# Side-chain changes in a minibinder against a peptidase S24/S26 domain protein

The target is a peptidase S24/S26A/S26B/S26C domain-containing protein from Hyphomicrobiales, possibly a single domain of it: MKDFFAPSIPADVLQSPELRVVPVIGDSMHPTFRGDHDYALIRPVSGYVGEGIYVLECGFGIELFRVESTLGGSRQLRLSRDNPAYLDQFRSIEQFESHVLGIVVADIKVRNCQLLAAA

The starting design is a 64-residue minibinder: MSEKELEFLKEVALLVVRELARKNGSYLSEEEIEKLVIYIIPNGKSFTITVETENGPIEFEISM

Computed backbone of the complex, before any changes:
Amino acid sequence: MKDFFAPSIPADVLQSPELRVVPVIGDSMHPTFRGDHDYALIRPVSGYVGEGIYVLECGFGIELFRVESTLGGSRQLRLSRDNPAYLDQFRSIEQFESHVLGIVVADIKVRNCQLLAAA
Amino acid sequence: MSEKELEFLKEVALLVVRELARKNGSYLSEEEIEKLVIYIIPNGKSFTITVETENGPIEFEISM
Repeated sequence: MKDFFAPSIPADVLQSPELRVVPVIGDSMHPTFRGDHDYALIRPVSGYVGEGIYVLECGFGIELFRVESTLGGSRQLRLSRDNPAYLDQFRSIEQFESHVLGIVVADIKVRNCQLLAAA
Repeated sequence: MSEKELEFLKEVALLVVRELARKNGSYLSEEEIEKLVIYIIPNGKSFTITVETENGPIEFEISM
């Protein structure tokens, strides 16, 4: 019997064979994600597929940004961090597509992990 | 929760465990993965997952 209080898993997430788990490092997405505690489940994408949190390849690693379209004819995306201490960035769709790896489809909050405790 | 949803969440749990092991400089053999016991409990807006490993439990919450 289905639990009426169970959350729904979107069909496109449920059927994605290429999901990956990536760590959240640093405090740029606080409080949505806690650095060194939380992970993100990502679905690979090659471009902008709507507002959401995306994973981009940046320099020596990956970074998470909240991404939304801007108004106007410039074809720019606004890349923001959920931590207000970080400044917004603006990128053309082409610049974004050259770095995007995936879109976050779930957050993963670690509550207890003996593997993280050094033996 | 459907059988398909249950299998999906078990697969995600394995991805999390593998990533946690990698972060700690470890890797899990297929034999170790077969020994994992995974409990999944709906929790309102999320799923609470407990993975019992030989090194102790891993508990995390997944929100879509």

The site offers an exposed strand and a largely nonpolar surface. The binder's third strand pairs with the target backbone at D107, K109, R111, N112 and Q114. Its first helix lies across target I9, V13, L14, L19, V21, Y39, L41 and I108, reaching toward C113 and L116.

All structures and binding effects described here are computed, not measured. Every change is made in the binder, and each variant is compared with the baseline, the best design up to that point.

## 1. L20A and S63T

With L20A and S63T, predicted affinity is essentially unchanged, and the baseline stands. Helix residue L20 rests against target Y39, C113 and L116, whereas alanine only grazes Y39, so a large side chain seems dispensable here. On the third strand, threonine preserves serine's hydroxyl and both its backbone and side-chain hydrogen bonding with target D107.

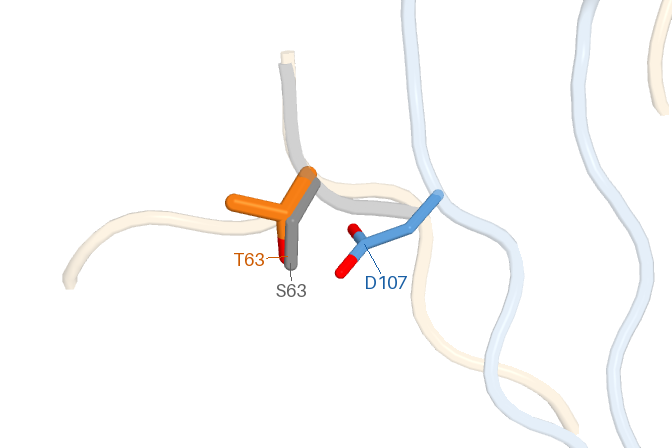
S63T beside target D107, with the old side chain gray, the new one orange and target residues blue. Only one of the repeated predictions is pictured each time, with dashes for its possible hydrogen bonds; only those that persist from model to model count as bonds in the text.

## 2. E5Y, V16Q, E19D and E61M

The calculation strongly disfavors E5Y, V16Q, E19D and E61M together, and yields no reliable pose. In the baseline helix, E5 meets target I9 and L14, V16 meets target V21 and I108, and E19 lies on target V21 and Y39. Glutamine brings a polar group to a nonpolar contact, while methionine cannot reproduce the salt bridge from strand residue E61 to target R111. Either could contribute.

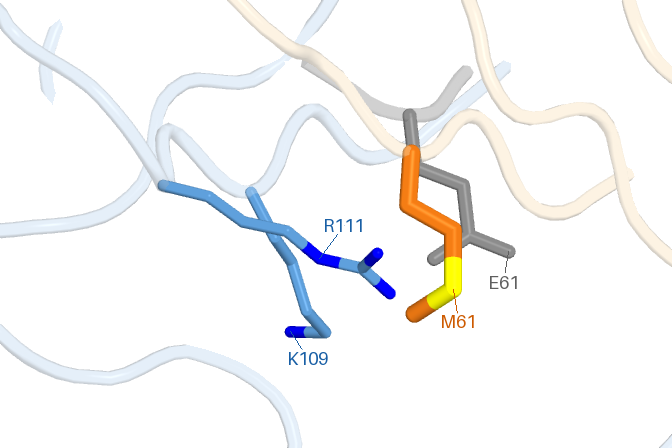
E61M with target K109 and R111.

## 3. K45F and S63T

The variant carrying K45F and S63T is level with the baseline by the score and is not retained. Loop residue K45 hardly reaches target P7, while phenylalanine settles against target F5. T63 keeps only its backbone pairing with target D107. The added aromatic contact brings no evident net benefit.

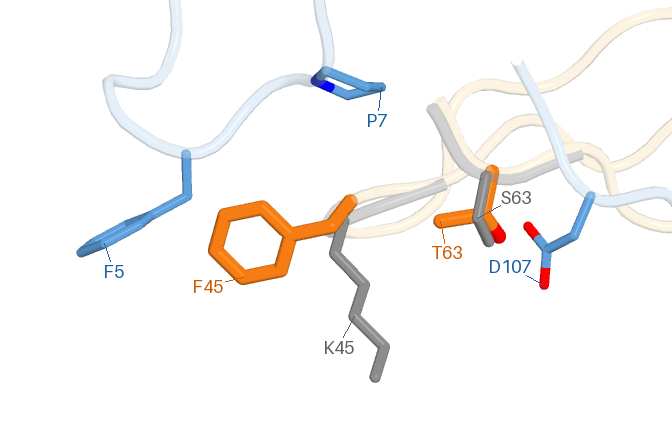
S63T and K45F with target F5, P7 and D107.

## 4. F8Y, K23F, K45E and I58F

Combining F8Y, K23F, K45E and I58F lowers predicted affinity. In the helix, Y8 hydrogen-bonds to the backbone of target V13 but gives up the phenylalanine's contacts with target I9 and L19, and binder V12 leaves target L41. F23 gains packing on target P23 and Y39, while loop position 45 stays peripheral. On the strand, F58 meets target V110 in place of C113 and L115. The new contacts may not repay the loss of nonpolar packing.

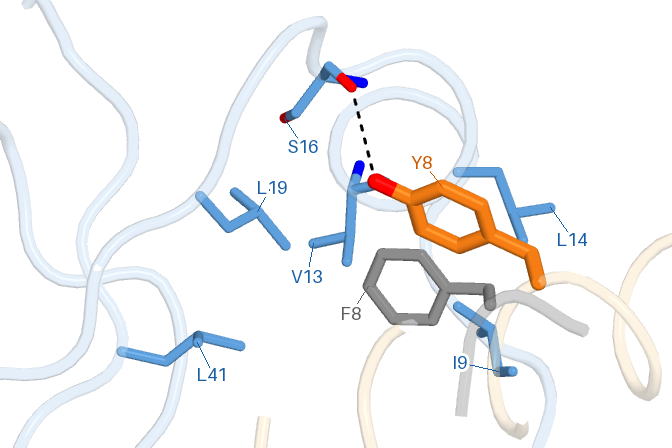
F8Y among target I9, V13, L14, S16, L19 and L41.

## 5. E5D and G56A

E5D with G56A is neither favored nor disfavored by the calculation, leaving the baseline in place. The shorter aspartate in the helix retains target I9 but no longer reaches L14, a contact that appears expendable. Strand position 56 remains marginal, brushing target L115 instead of Q114.

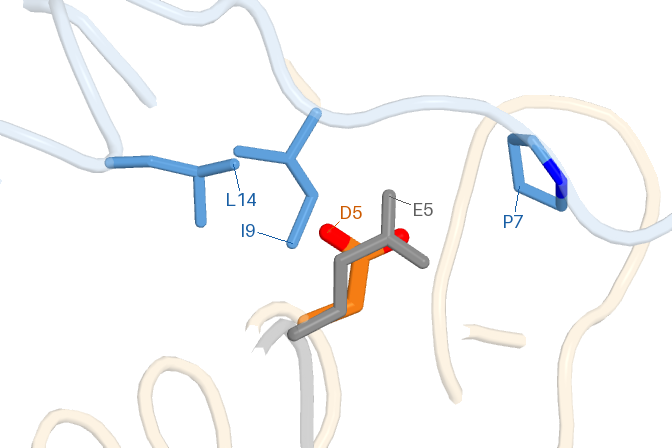
E5D near target P7, I9 and L14.

## 6. K4P, L15V, F47I and F60W

A variant with K4P, L15V, F47I and F60W is far inferior by the score, and its placement is uncertain. K4 makes little contact, but proline can disturb its helix. Valine shortens the helix side chain that meets target V21. On the strands, isoleucine removes the ring lying on target P7 and I9, and tryptophan enlarges the one against target I108 and V110. These effects cannot be separated.

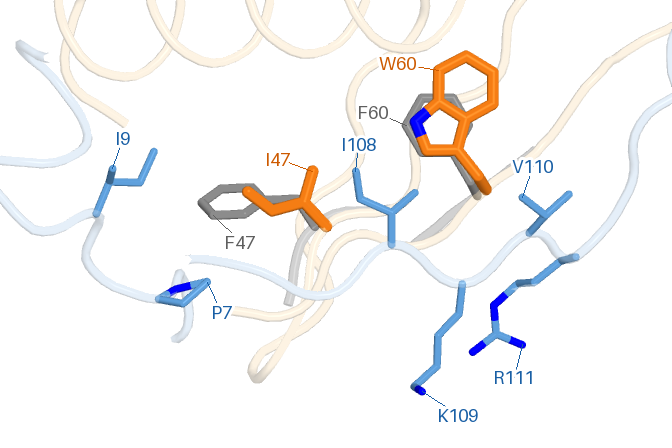
F60W and F47I laid onto the earlier design's pose, with target P7, I9 and I108 to R111.

## 7. L15N, V16R, N24L and E59K

Predicted affinity is much lower with L15N, V16R, N24L and E59K, and no dependable complex emerges. The first two put polar or charged groups where the helix covers target V21 and I108. Leucine cannot make the side-chain hydrogen bond that N24 can offer the backbone of target L115. On the pairing strand, lysine would place a positive charge beside target R111, a plausible further cost.

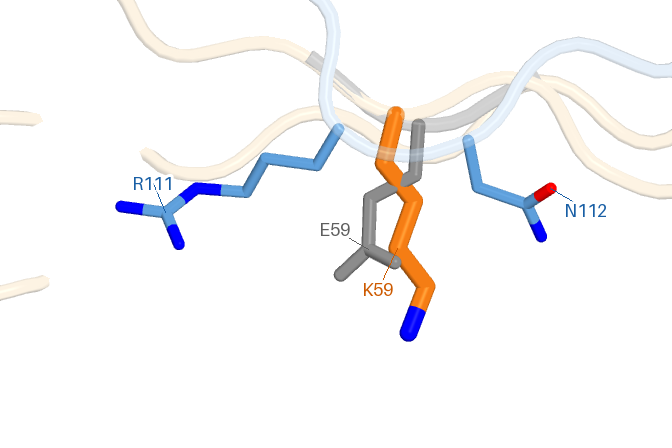
E59K laid onto the earlier design's pose, beside target R111 and N112.

## 8. E5D and A21D

The helix changes E5D and A21D leave predicted affinity about the same and are not carried forward. D5 again keeps target I9 and loses L14. Aspartate at 21, like alanine, scarcely touches target L115, which may explain why its charge is tolerated. Binder L20 loses target C113 without an evident penalty.

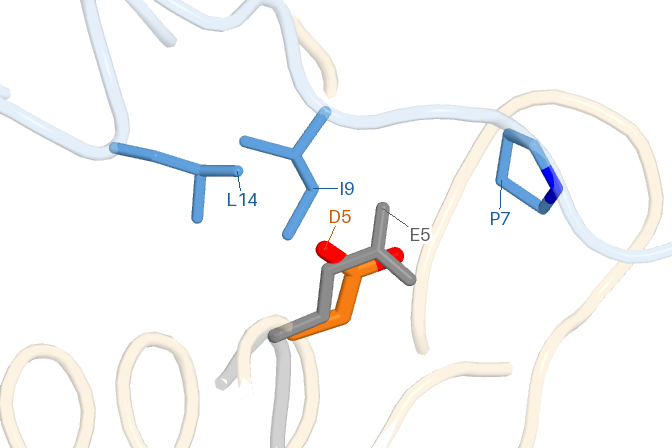
E5D with target P7, I9 and L14.

## 9. E5Y, L9W, L20W and P42N

E5Y, L9W, L20W and P42N are heavily disfavored by the calculation, which cannot place the binder with confidence. Large aromatics replace helix residues E5 and L9, both against target I9, and L20, against target Y39, C113 and L116. Crowding is a reasonable guess, although the first strand also loses the proline that contacts target A6.

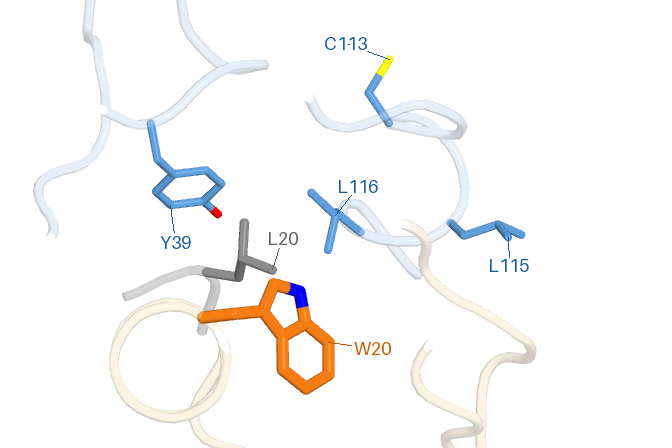
L20W with target Y39, C113, L115 and L116.

## 10. E19V and P42S

E19V and P42S give a much lower predicted affinity and no trustworthy pose. Valine is shorter than the glutamate that spans target V21 and Y39, and is less suited to a helix. Serine lacks the rigid ring with which P42 meets target A6. Either the reach or the conformational preferences of the original residues may matter.

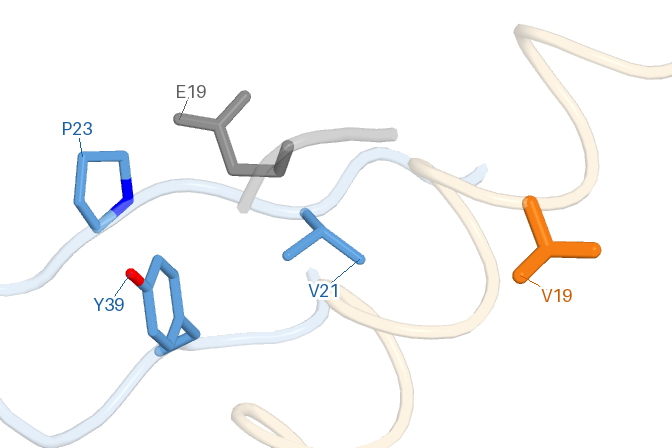
E19V laid onto the earlier design's pose, with target V21, P23 and Y39.

## 11. E5D and F60H

By the score, E5D with F60H is greatly inferior. D5 behaves as in variants 5 and 8, where it is tolerated, so suspicion falls on F60H. Histidine still touches target I108 and V110 from the third strand, and the contacts alone do not explain the drop. Burying a polar ring against these aliphatic side chains probably carries a desolvation cost.

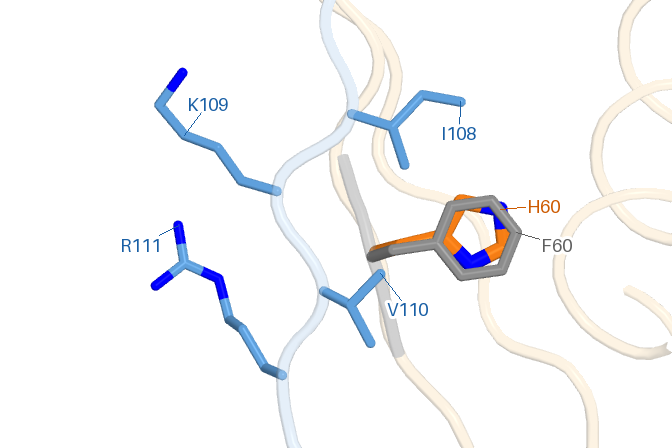
F60H against target I108, K109, V110 and R111.

## 12. S26V and M64F

The calculation favors S26V with M64F, and this variant becomes the baseline. Loop residue S26 has no persistent partner, whereas valine packs against target L115 and L116. At the binder's C terminus, phenylalanine keeps methionine's contacts with target I9, P10 and A106 and adds V13. Binder I62 also engages target A106 and I108. Fuller nonpolar coverage at both ends of the site is a likely explanation, though neither change is tested alone.

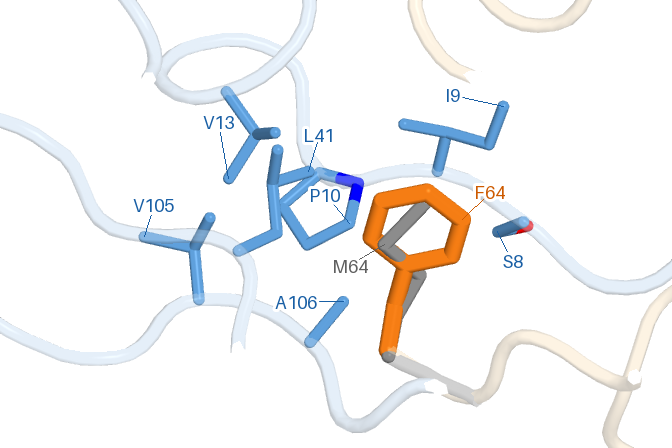
M64F among target S8, I9, P10, V13, L41, V105 and A106.

## 13. L15I and F64I

Against the new baseline, L15I and F64I lower predicted affinity. In the helix, I15 adds target L19 to the existing contact with V21. The terminal I64, however, loses target P10, and binder I62 comes away from target A106 and I108. A broad ring may fill this corner better than a branched chain, though L15I could share the cost.

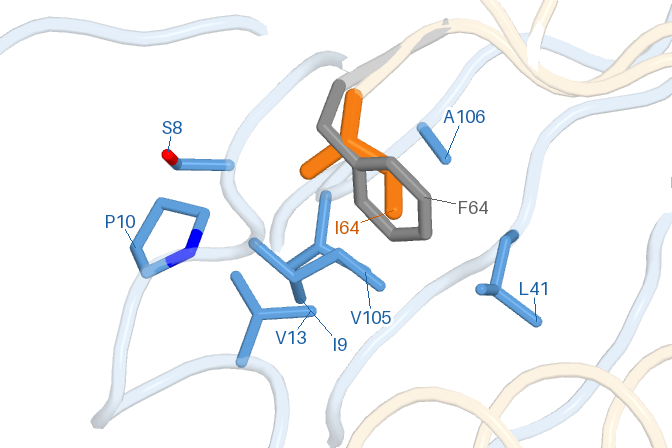
F64I among target S8, I9, P10, V13, L41, V105 and A106.

## 14. E5W, L20Y, N24F and S46F

The set E5W, L20Y, N24F and S46F is inferior by the score. In the helix, W5 trades target I9 and L14 for A6, while Y20 adds target V110 to Y39 and C113. F24 and the second-strand F46 remain as peripheral as the residues they replace, and binder F64 loses target P10. The extra aromatic bulk seems to find little useful surface while disturbing existing packing.

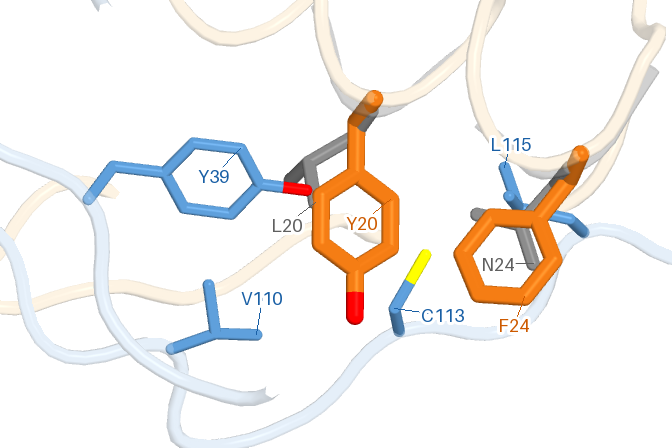
L20Y and N24F with target Y39, V110, C113 and L115.

## 15. T48I, N55K, P57V and I58V

Predicted affinity is higher with T48I, N55K, P57V and I58V, and all four enter the baseline. On the second strand, isoleucine packs against target R111, where threonine has no lasting contact. The salt bridge to that arginine passes from binder E61 to E59, and binder F60 loses target V110. V57 keeps the backbone pairing with target Q114, V58 still meets target L115, and loop position 55 stays marginal.

Isoleucine can cover the aliphatic part of an arginine, and valine suits a strand better than proline does. Both may help, but their contributions are not isolated.

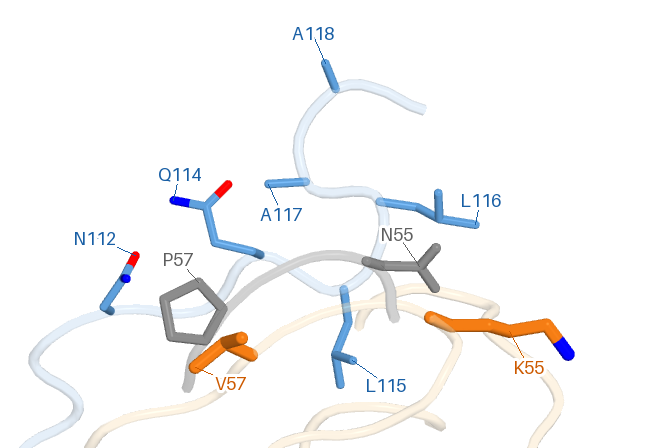
P57V and N55K near target N112 and Q114 to A118.

## 16. K23L, P42E, S46T and F60Y

K23L, P42E, S46T and F60Y are sharply disfavored by the calculation, and the binder shifts on the target. In the current baseline, helix residue K23 hydrogen-bonds to target Y39 and the backbone of D36, whereas leucine only packs on Y39. E42 loses target A6, T46 makes no stable contact, and binder V26 leaves target L115. Y60 touches target I108 and V110 but brings a hydroxyl to that nonpolar surface. This echoes the histidine of variant 11, although the other losses could matter as much.

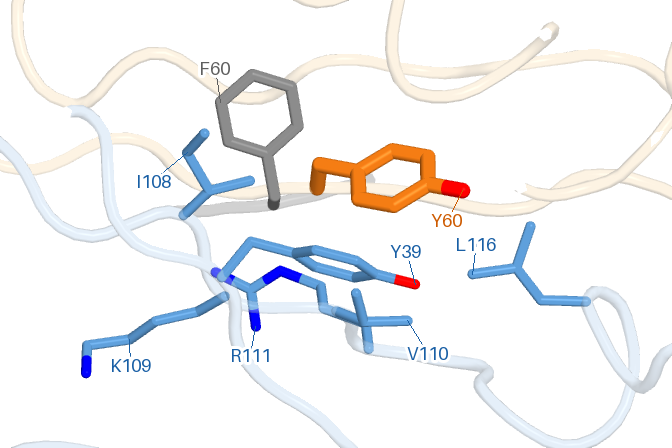
F60Y with target Y39, I108 to R111 and L116.

## 17. L15Q, V16Y, L20I and I62H

With L15Q, V16Y, L20I and I62H, predicted affinity falls steeply and the pose is unresolved. Glutamine makes the helix contact with target V21 polar, and histidine does the same to the strand contact with target A106 and I108. Tyrosine may crowd target I108, while isoleucine reshapes the side chain facing target Y39, V110 and C113. No single cause can be assigned.

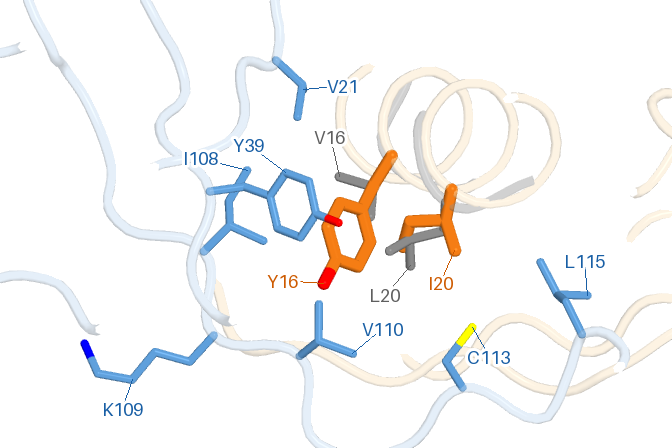
L20I and V16Y laid onto the earlier design's pose, with target V21, Y39, I108 to V110, C113 and L115.

## The resulting design and the preferences of the site

The best design is variant 15, which carries S26V, T48I, N55K, P57V, I58V and M64F: MSEKELEFLKEVALLVVRELARKNGVYLSEEEIEKLVIYIIPNGKSFIITVETEKGVVEFEISF

Its predicted affinity is higher than that of the starting design, and its interface is modelled with confidence.

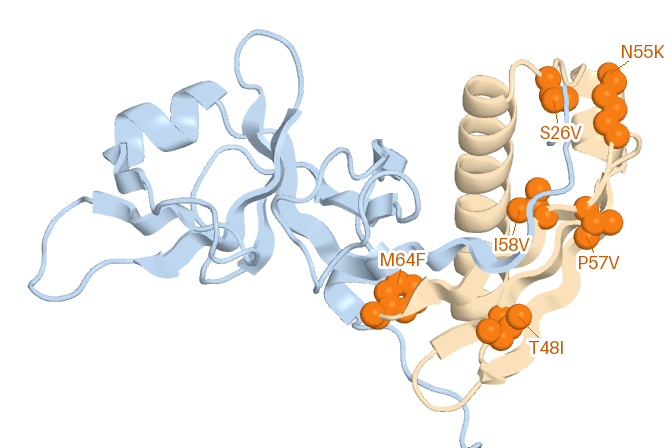
The final complex, with the target pale blue, the binder pale orange and side chains that differ from the start as orange spheres.

The predictions favor a binder that pairs its strand with the target from D107 to Q114, through positions 57, 59, 61 and 63, and covers the adjoining nonpolar surface. Phenylalanine at 60, against target I108, is the best-supported requirement, since every variant replacing it fares far worse in the calculation. The favored design also has phenylalanine at 64 against target I9, P10, V13 and A106, valine at 26 against target L115 and L116, and isoleucine at 48 with glutamate at 59 around target R111.

Evidence for the remaining positions comes from combined changes. It supports keeping F8 and F47 near target I9, aliphatic residues at 15, 16 and 62, proline at 42, and the long side chains of E19 and K23 by target Y39. Aspartate at 5 or 21, alanine at 20 and threonine at 63 appear tolerated in the starting design. The predictions argue against polar groups facing target V21, I108 and V110, and against introducing several bulky aromatics along the helix at once.